This handout follows a 72-residue minibinder as mutations are tried on it one after another. Its target is an AcrR family transcriptional regulator from Sphingobium vermicomposti, and the sequence shown may be only one domain of it. No binding was measured for anything described here: the structures and the outcomes alike are computed predictions.

Target sequence: MQMLIQHSSGVTMNALITASGLSRKTVYARYPNMSALLLSVLRQMLDFEMAPLVMPEGPDWRRRLRAFIGILLDEMSEPHAHVLRRILLMDSSLFEEVKPRIEQLMVDRYINPLNAFFTDLVERDLIPPQDTMFAAETLMQMVLQEAQRCFFDDGVDKDSSIFVCKVARLICGGLVAGPDMLEP

Starting design: MSLEEEIKEILKGKVSDEKFEKAMEYLELISDAKDDIDPEQFELLVELPLSKFVPSATPEETKKVREVLRRN

In silico complex, binder last:
Amino acid sequence: MQMLIQHSSGVTMNALITASGLSRKTVYARYPNMSALLLSVLRQMLDFEMAPLVMPEGPDWRRRLRAFIGILLDEMSEPHAHVLRRILLMDSSLFEEVKPRIEQLMVDRYINPLNAFFTDLVERDLIPPQDTMFAAETLMQMVLQEAQRCFFDDGVDKDSSIFVCKVARLICGGLVAGPDMLEP
Amino acid sequence: MSLEEEIKEILKGKVSDEKFEKAMEYLELISDAKDDIDPEQFELLVELPLSKFVPSATPEETKKVREVLRRN
Repeated sequence: MQMLIQHSSGVTMNALITASGLSRKTVYARYPNMSALLLSVLRQMLDFEMAPLVMPEGPDWRRRLRAFIGILLDEMSEPHAHVLRRILLMDSSLFEEVKPRIEQLMVDRYINPLNAFFTDLVERDLIPPQDTMFAAETLMQMVLQEAQRCFFDDGVDKDSSIFVCKVARLICGGLVAGPDMLEP
Repeated sequence: MSLEEEIKEILKGKVSDEKFEKAMEYLELISDAKDDIDPEQFELLVELPLSKFVPSATPEETKKVREVLRRN
């Protein structure tokens, strides 16, 4: 019981194996499946990414959003983020149990804080009432596409500040304009 | 030469001792499970901790680490 309570990483698993006197295969056979093991590995890898991102400080809401977009692009551009996206795309029964968790991490850490930020802007009358979740989801997709483009394209300029400024300008402009005669 | 020592030699100069130890926790676990996963899945699972903790590792170094883990 005490040893299992401490089981939170590969070091803890190795200690369990050593203390028990059992083979590695015997210890792993006592856990329900490879997906549970892989989920534990992925959770340990993502520990610092489980909390919602905090909106950065800044002189106004537009500058705060621009700074957030920069952080978002930096995190989506990390090598392990690309590996996680490759896992999501693989057609494999092994990964089917972990894909919803990875997707929930994207929602919890990135999309929900963006939506909360936009919802607050509506409540403060800084932007008109609108579908703030759609805005948050759309912004995330723009950033994900850019991270992928830079990762796979040789010779691509990796100066991200131009992209961040352009996306911030586009999203802020749309947020301020709000719903119009284009809404059904 | 132990699994850990072989991998440390492959990644010599690319990683701090602290980050290497963290990567090895995951790599040993994945190696222990290798007979239950196909080669393509194993490739991604090895790449994940290396990309997190040793991002400077080259594709050739990553391949060498993968080969060492397979032999164990």

In the model, the starting design meets the target mainly through its second and third helices. On helix 2, binder Y26 and L29 lie against target V41, with M45 also beside Y26 and with Y28 and L37 beside L29. Binder E28 hydrogen-bonds to target N14, and binder D32 forms a salt bridge with target R24. On helix 3, binder L44, L45 and L48 cover a greasy stretch of the target that includes L38, M45, V83, L84, I87 and F95. Polar contacts frame that stretch: binder E47 pairs with target R86, and binder Q41 hydrogen-bonds to target S92.

Each trial changes the best design so far and is compared with it. Try to guess each answer before reading on.

Trial 1: Y26R/Q41L

What happens when Y26 on helix 2 becomes a positively charged arginine and Q41 on helix 3 becomes a greasy leucine?

The double mutant ranks far worse, so the starting design stays the best so far. Y26 had rested against target V41 and M45, while Q41 had hydrogen-bonded to S92 and touched L94 and F95. With both mutations, the model no longer places the binder reliably, so there are no new contacts to read. A charge set among greasy residues may be part of the problem, but the trial cannot separate the two mutations.

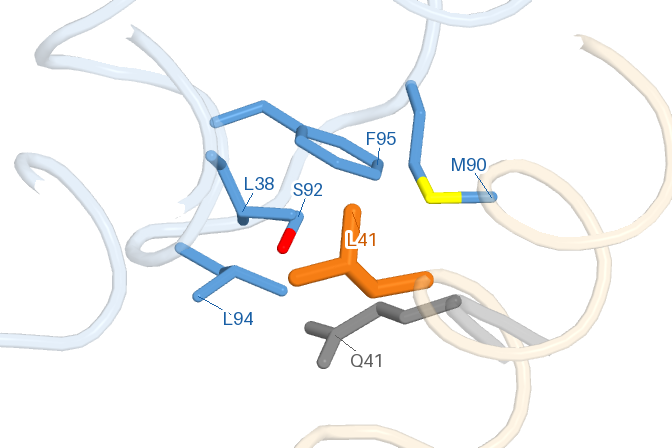
Q41L, laid onto the earlier design's pose, with the old side chain in gray, the new one in orange and target residues L38, M90, S92, L94 and F95 in blue. These views use one predicted model apiece and draw its polar contacts as dashes; only those that persist from model to model count as bonds in the text.

Trial 2: L44Y

How does the design respond when L44, on helix 3, becomes the larger, aromatic tyrosine?

L44Y is expected to be a weaker binder than the best design so far, and it is not kept. The leucine touches target R86, I87, M90 and F95; the tyrosine keeps all of these except F95. Contacts also disappear elsewhere: E28 loses its hydrogen bond to N14, L29 its contact with L37, and I37 its contact with L94. Perhaps the bulkier ring fits this spot less well.

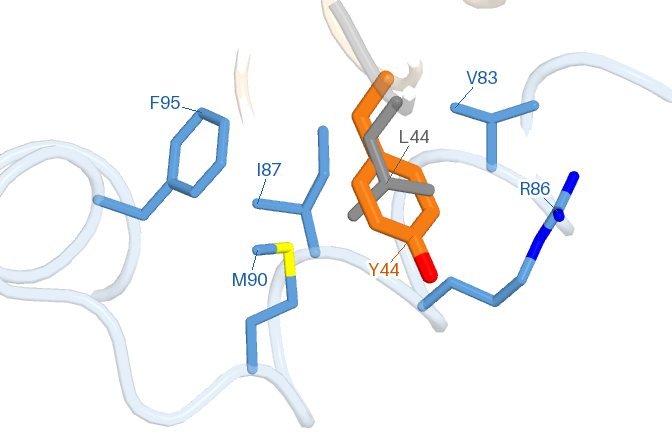
L44Y beside target residues V83, R86, I87, M90 and F95.

Trial 3: E47F

What if E47, on helix 3, gives up its negative charge for the greasy ring of phenylalanine?

This single mutation makes the design rank far worse, and the starting design remains the best so far. E47 forms a salt bridge with target R86 and also touches V83. Once it is phenylalanine, the model finds no dependable placement for the binder. The likely reason is charge: phenylalanine cannot pair with the arginine.

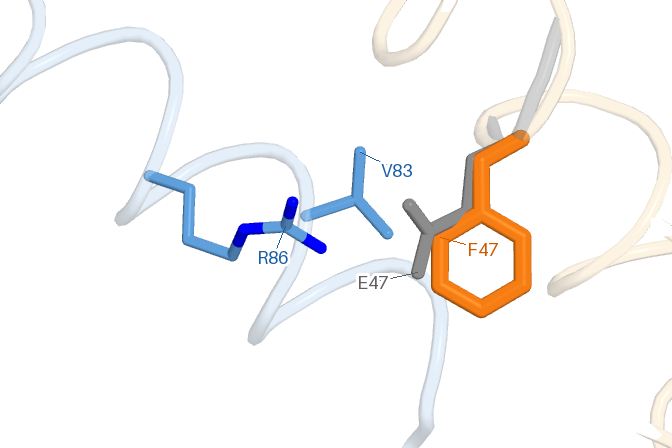
E47F, laid onto the earlier design's pose, beside target residues V83 and R86.

Trial 4: E28F/L45A

What do two changes of size and character do together, with E28 on helix 2 becoming phenylalanine and L45 on helix 3 shrinking to alanine?

The pair ranks about level with the best design so far, so it is not carried forward. On paper it gives up a good deal. F28 has no lasting contact with the target in place of the hydrogen bond to N14, and A45 only grazes F95, where leucine had also reached L38. D32 loses its hydrogen bond to Y28 as well. The contacts do not explain why so little changes overall.

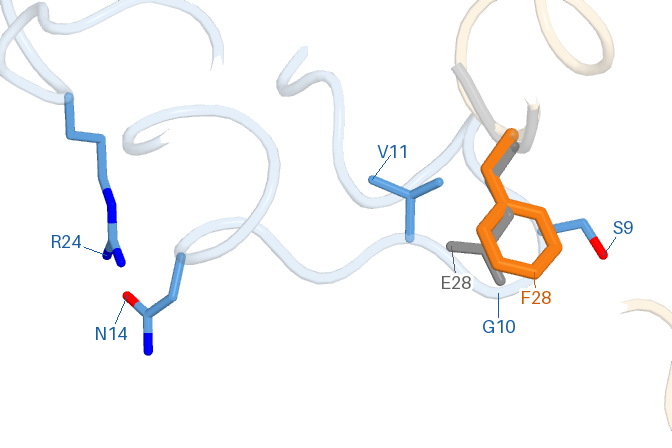
E28F beside target residues S9, G10, V11, N14 and R24.

Trial 5: K22I/D36E

On helix 2, K22 becomes the greasy isoleucine, while D36 becomes glutamate, which has the same charge but a longer side chain. Where does that leave the design?

It ranks better, and the double mutant becomes the best design so far. K22 had no steady partner, and I22 makes only slight contact with target S9. E36 still lies against target M34, as D36 did, and its side chain now hydrogen-bonds to S35 and to the backbone of M34 and S35. D32 loses its contact with Y28. The extra length at position 36 may account for the new hydrogen bonds, but the gain in rank belongs to the pair.

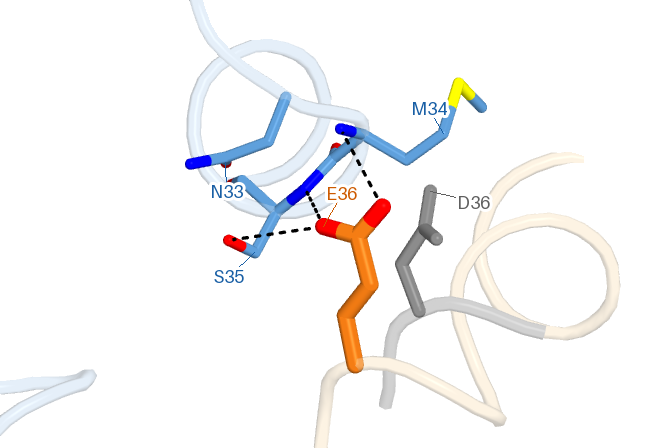
D36E beside target residues N33, M34 and S35.

Trial 6: L29I

Can moving a branch matter? Here L29, on helix 2, becomes isoleucine, a side chain of equal size and similar greasiness.

L29I is predicted to bind more strongly, and it joins K22I and D36E in the best design so far. L29 had touched target L37 and V41; I29 touches those two plus M13 and Y28. Elsewhere, D32 regains its contact with Y28, L48 reaches I87, and S51 hydrogen-bonds to H80. Against that, E25 loses contact with T12, Q41 with L94, and K52 its salt bridge with E49. The broader greasy contact around I29 is a plausible source of the gain.

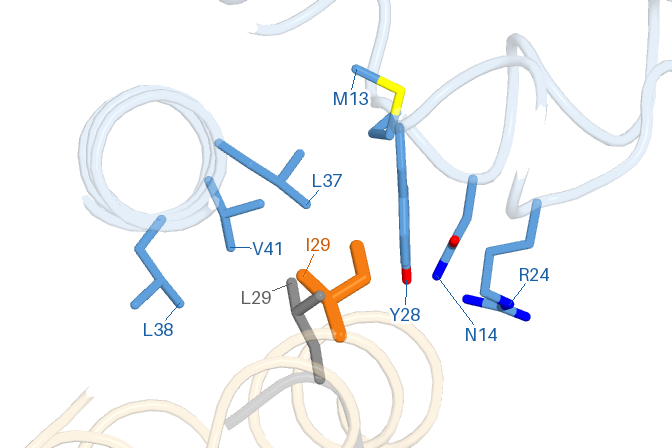
L29I beside target residues M13, N14, R24, Y28, L37, L38 and V41.

Trial 7: D38S

D38 lies in the loop between helices 2 and 3. Does replacing its negative charge with a small, neutral serine make a difference?

Hardly any: D38S ranks about the same as the best design so far and is set aside. Neither the aspartate nor the serine has a steady contact with the target. A position that does not touch the target probably has little direct influence on binding.

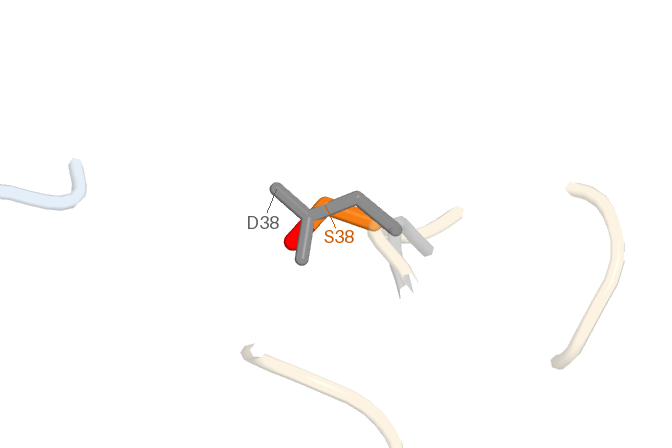
D38S in the loop, where no target residue is close enough to be drawn.

Trial 8: Y26F/E36F

Two phenylalanines go onto helix 2. Y26F removes only a hydroxyl group, while E36F swaps a charge for a greasy ring. What is the combined effect?

The double mutant ranks worse, so the best design so far keeps Y26 and E36. The listed contacts barely register a change: position 26 still touches target V41 and M45, and position 36 still touches M34. They therefore do not explain the drop. Lost polarity is one possible cause, since both replacements are greasier, but the trial cannot say which mutation matters.

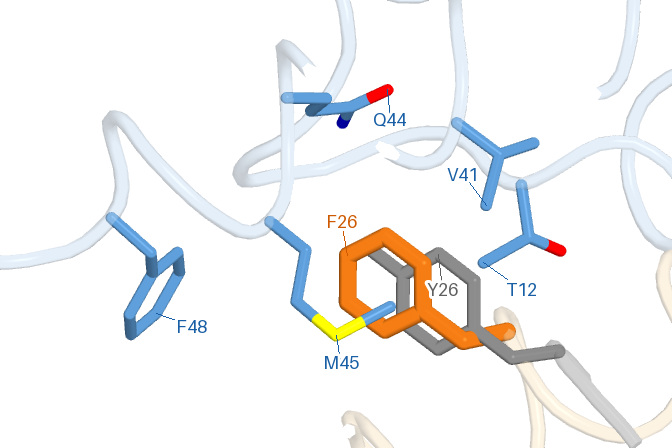
Y26F beside target residues T12, V41, Q44, M45 and F48.

Trial 9: I22R/Q41I

What if I22 on helix 2 becomes a charged arginine while Q41 on helix 3 becomes a greasy isoleucine?

This version is expected to be a weaker binder, and the best design so far is unchanged. At position 22, both the old and the new side chain only brush target F48. At position 41, contact with F95 survives but the hydrogen bond to S92 goes. Three more contacts vanish: E40 with M90, L48 with H80, and the hydrogen bond from K52 to the backbone of F48. Isoleucine's inability to replace glutamine's hydrogen bond may contribute, though the mutations were not tested apart.

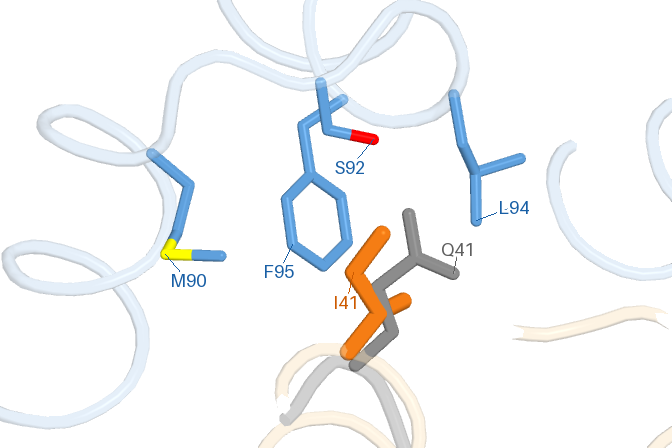
Q41I beside target residues M90, S92, L94 and F95.

Trial 10: E40P/L44I

How does helix 3 fare when E40 becomes the rigid proline and L44 becomes isoleucine?

The result is close to a tie with the best design so far, and the pair is not adopted. P40 makes only a faint contact with target M90, where E40 had a fuller one. I44 keeps I87, M90 and F95 but loses R86. Isoleucine is as greasy as leucine and no larger, which may be why position 44 tolerates it here, although a hidden effect of E40P cannot be ruled out.

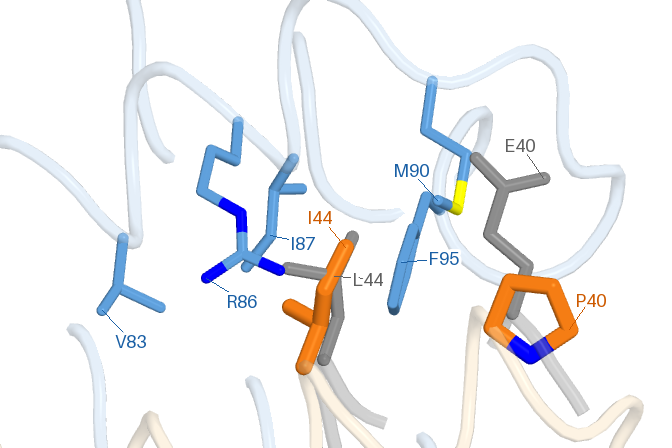
L44I and E40P beside target residues V83, R86, I87, M90 and F95.

Trial 11: I29E

What becomes of the design when I29, on helix 2, turns into a negatively charged glutamate?

I29E ranks far worse, and I29 stays in the best design so far. The isoleucine touches target M13, Y28, L37 and V41; the glutamate only skims L37 and V41, and the whole binder shifts in the model. E28 loses a salt bridge with R24, L48 its contact with H80, and S51 its hydrogen bond to H80. Q41 regains L94 and K52 its salt bridge with E49. A charge is probably a poor match for this largely greasy patch.

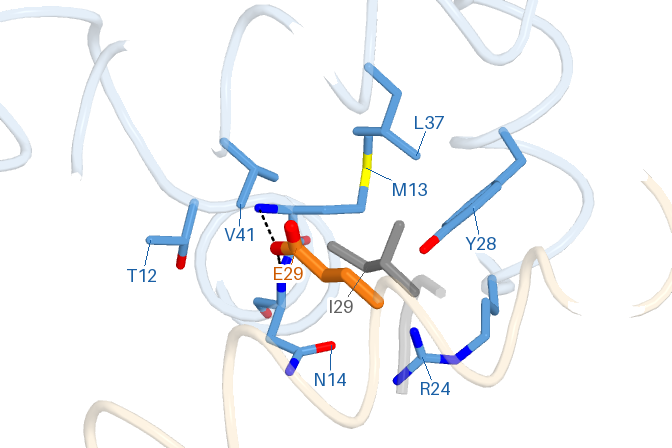
I29E beside target residues T12, M13, N14, R24, Y28, L37 and V41.

Trial 12: L45F

Does a bigger greasy side chain help at L45, on helix 3?

It does not: L45F ranks worse than the best design so far and is dropped. Yet F45 touches more of the target, reaching L38 and L94 as well as the L42 and F95 that leucine already meets. One contact goes elsewhere, the hydrogen bond from K52 to the backbone of F48. The larger ring may fit at some cost that a list of contacts does not show.

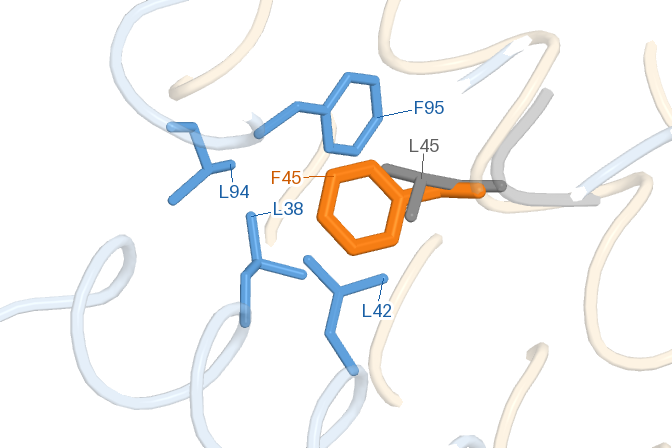
L45F beside target residues L38, L42, L94 and F95.

Trial 13: L48M

L48, on helix 3, becomes methionine, which is also greasy but more flexible. Which way does the ranking move?

It stays nearly where it was, and the best design so far keeps its leucine. Both side chains touch target M45, H80 and I87. Methionine gives up V83 and L84 and picks up L42 and L46. Trading one set of greasy neighbors for another is a reasonable explanation for the near tie.

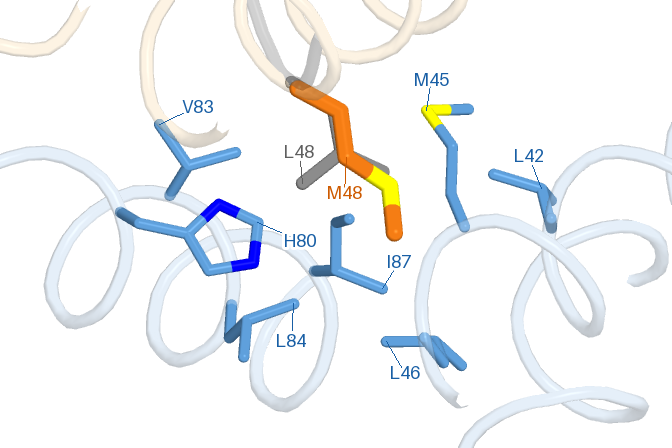
L48M beside target residues L42, M45, L46, H80, V83, L84 and I87.

Trial 14: A33N/E47R

A33 on helix 2 becomes the larger, polar asparagine, and E47 on helix 3 has its charge reversed to arginine. How does the pair do?

It ranks far worse, leaving the best design so far in place. N33 still touches target M34 and exchanges L38 for Y28. E47 had paired with target R86; R47 instead puts a second positive charge near it. L44 loses F95, S51 its hydrogen bond to H80, and K52 its hydrogen bond to the backbone of F48, while E25, Q41 and F53 gain contacts with T12, L94 and M45. Repulsion between like charges is a likely contributor, but A33N may also play a part.

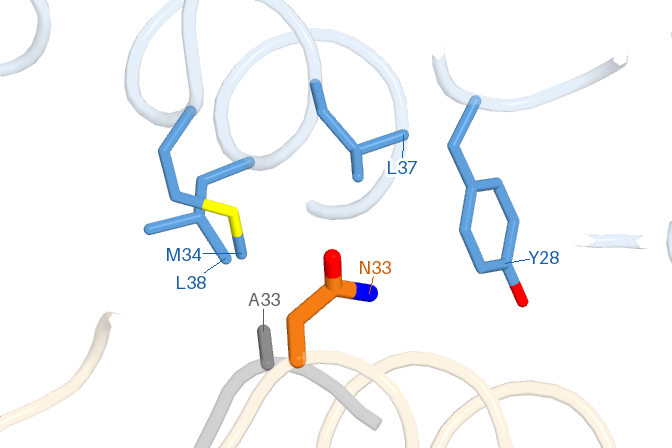
A33N beside target residues Y28, M34, L37 and L38.

Trial 15: K19R

On helix 2, K19 becomes arginine, which keeps the positive charge but carries it on a larger group. Is anything gained?

Yes, K19R ranks better and becomes the best design so far. K19 had no steady contact with the target, whereas R19 forms a salt bridge with target E49. Opposite charges attract, so this new pairing is the likeliest reason for the gain.

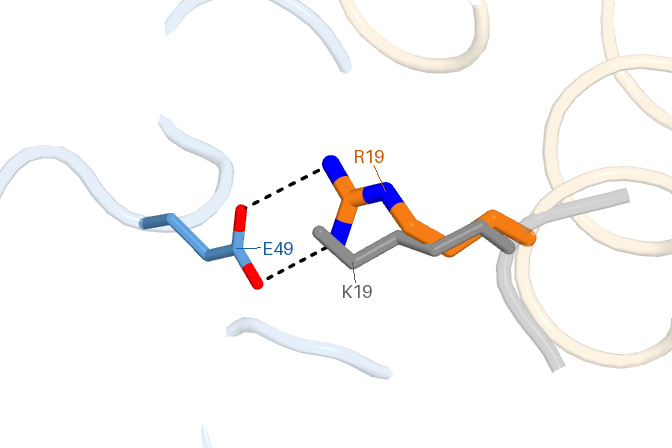
K19R beside target residue E49.

The design that comes out ahead

The overall best design carries K19R/K22I/L29I/D36E and ranks far better than the starting design. Its predicted interface is modelled with confidence. R19 pairs with target E49, E28 with R24, and E47 with R86, while I29, L44, L45 and L48 cover the greasy surface between them.

Final design: MSLEEEIKEILKGKVSDERFEIAMEYLEIISDAKDEIDPEQFELLVELPLSKFVPSATPEETKKVREVLRRN

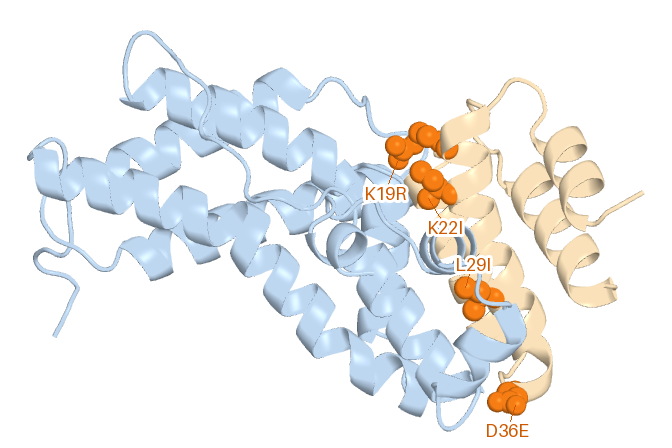
The whole final complex, with the target in pale blue, the binder in pale orange and the side chains that differ from the start as orange spheres.

What this target wants from a binder

The predictions favor a greasy core with well-placed charges around it. The clearest lessons come from mutations tried alone. Position 29 favors isoleucine over leucine against target M13, Y28, L37 and V41, and glutamate there is strongly disfavored. Position 19 favors arginine, facing target E49. Position 44 favors leucine over tyrosine; isoleucine seems tolerable, though it was tried only alongside E40P. Position 45 favors leucine over phenylalanine, so more contact is not always better. Position 48 accepts leucine or methionine about equally.

Position 47 should stay acidic to face target R86. Phenylalanine alone is strongly disfavored, and arginine does just as badly in a pair with A33N.

Other lessons are less certain. Glutamate at position 36 arrives in a favorable pair with K22I, and phenylalanine there appears in an unfavorable pair with Y26F. Glutamine at 41 looks worth keeping for target S92, but both greasy replacements were tested with a second mutation. The same doubt covers Y26, where arginine and phenylalanine each came with a partner. The loop position 38 seems free to vary, at least from aspartate to serine.

In short, the predictions favor greasy side chains of moderate size against the greasy surface, acidic ones facing R86 and R24, and a basic one facing E49. They warn against placing a charge in the greasy core, losing or reversing the charge opposite R86, and adding aromatic bulk at positions 44 and 45.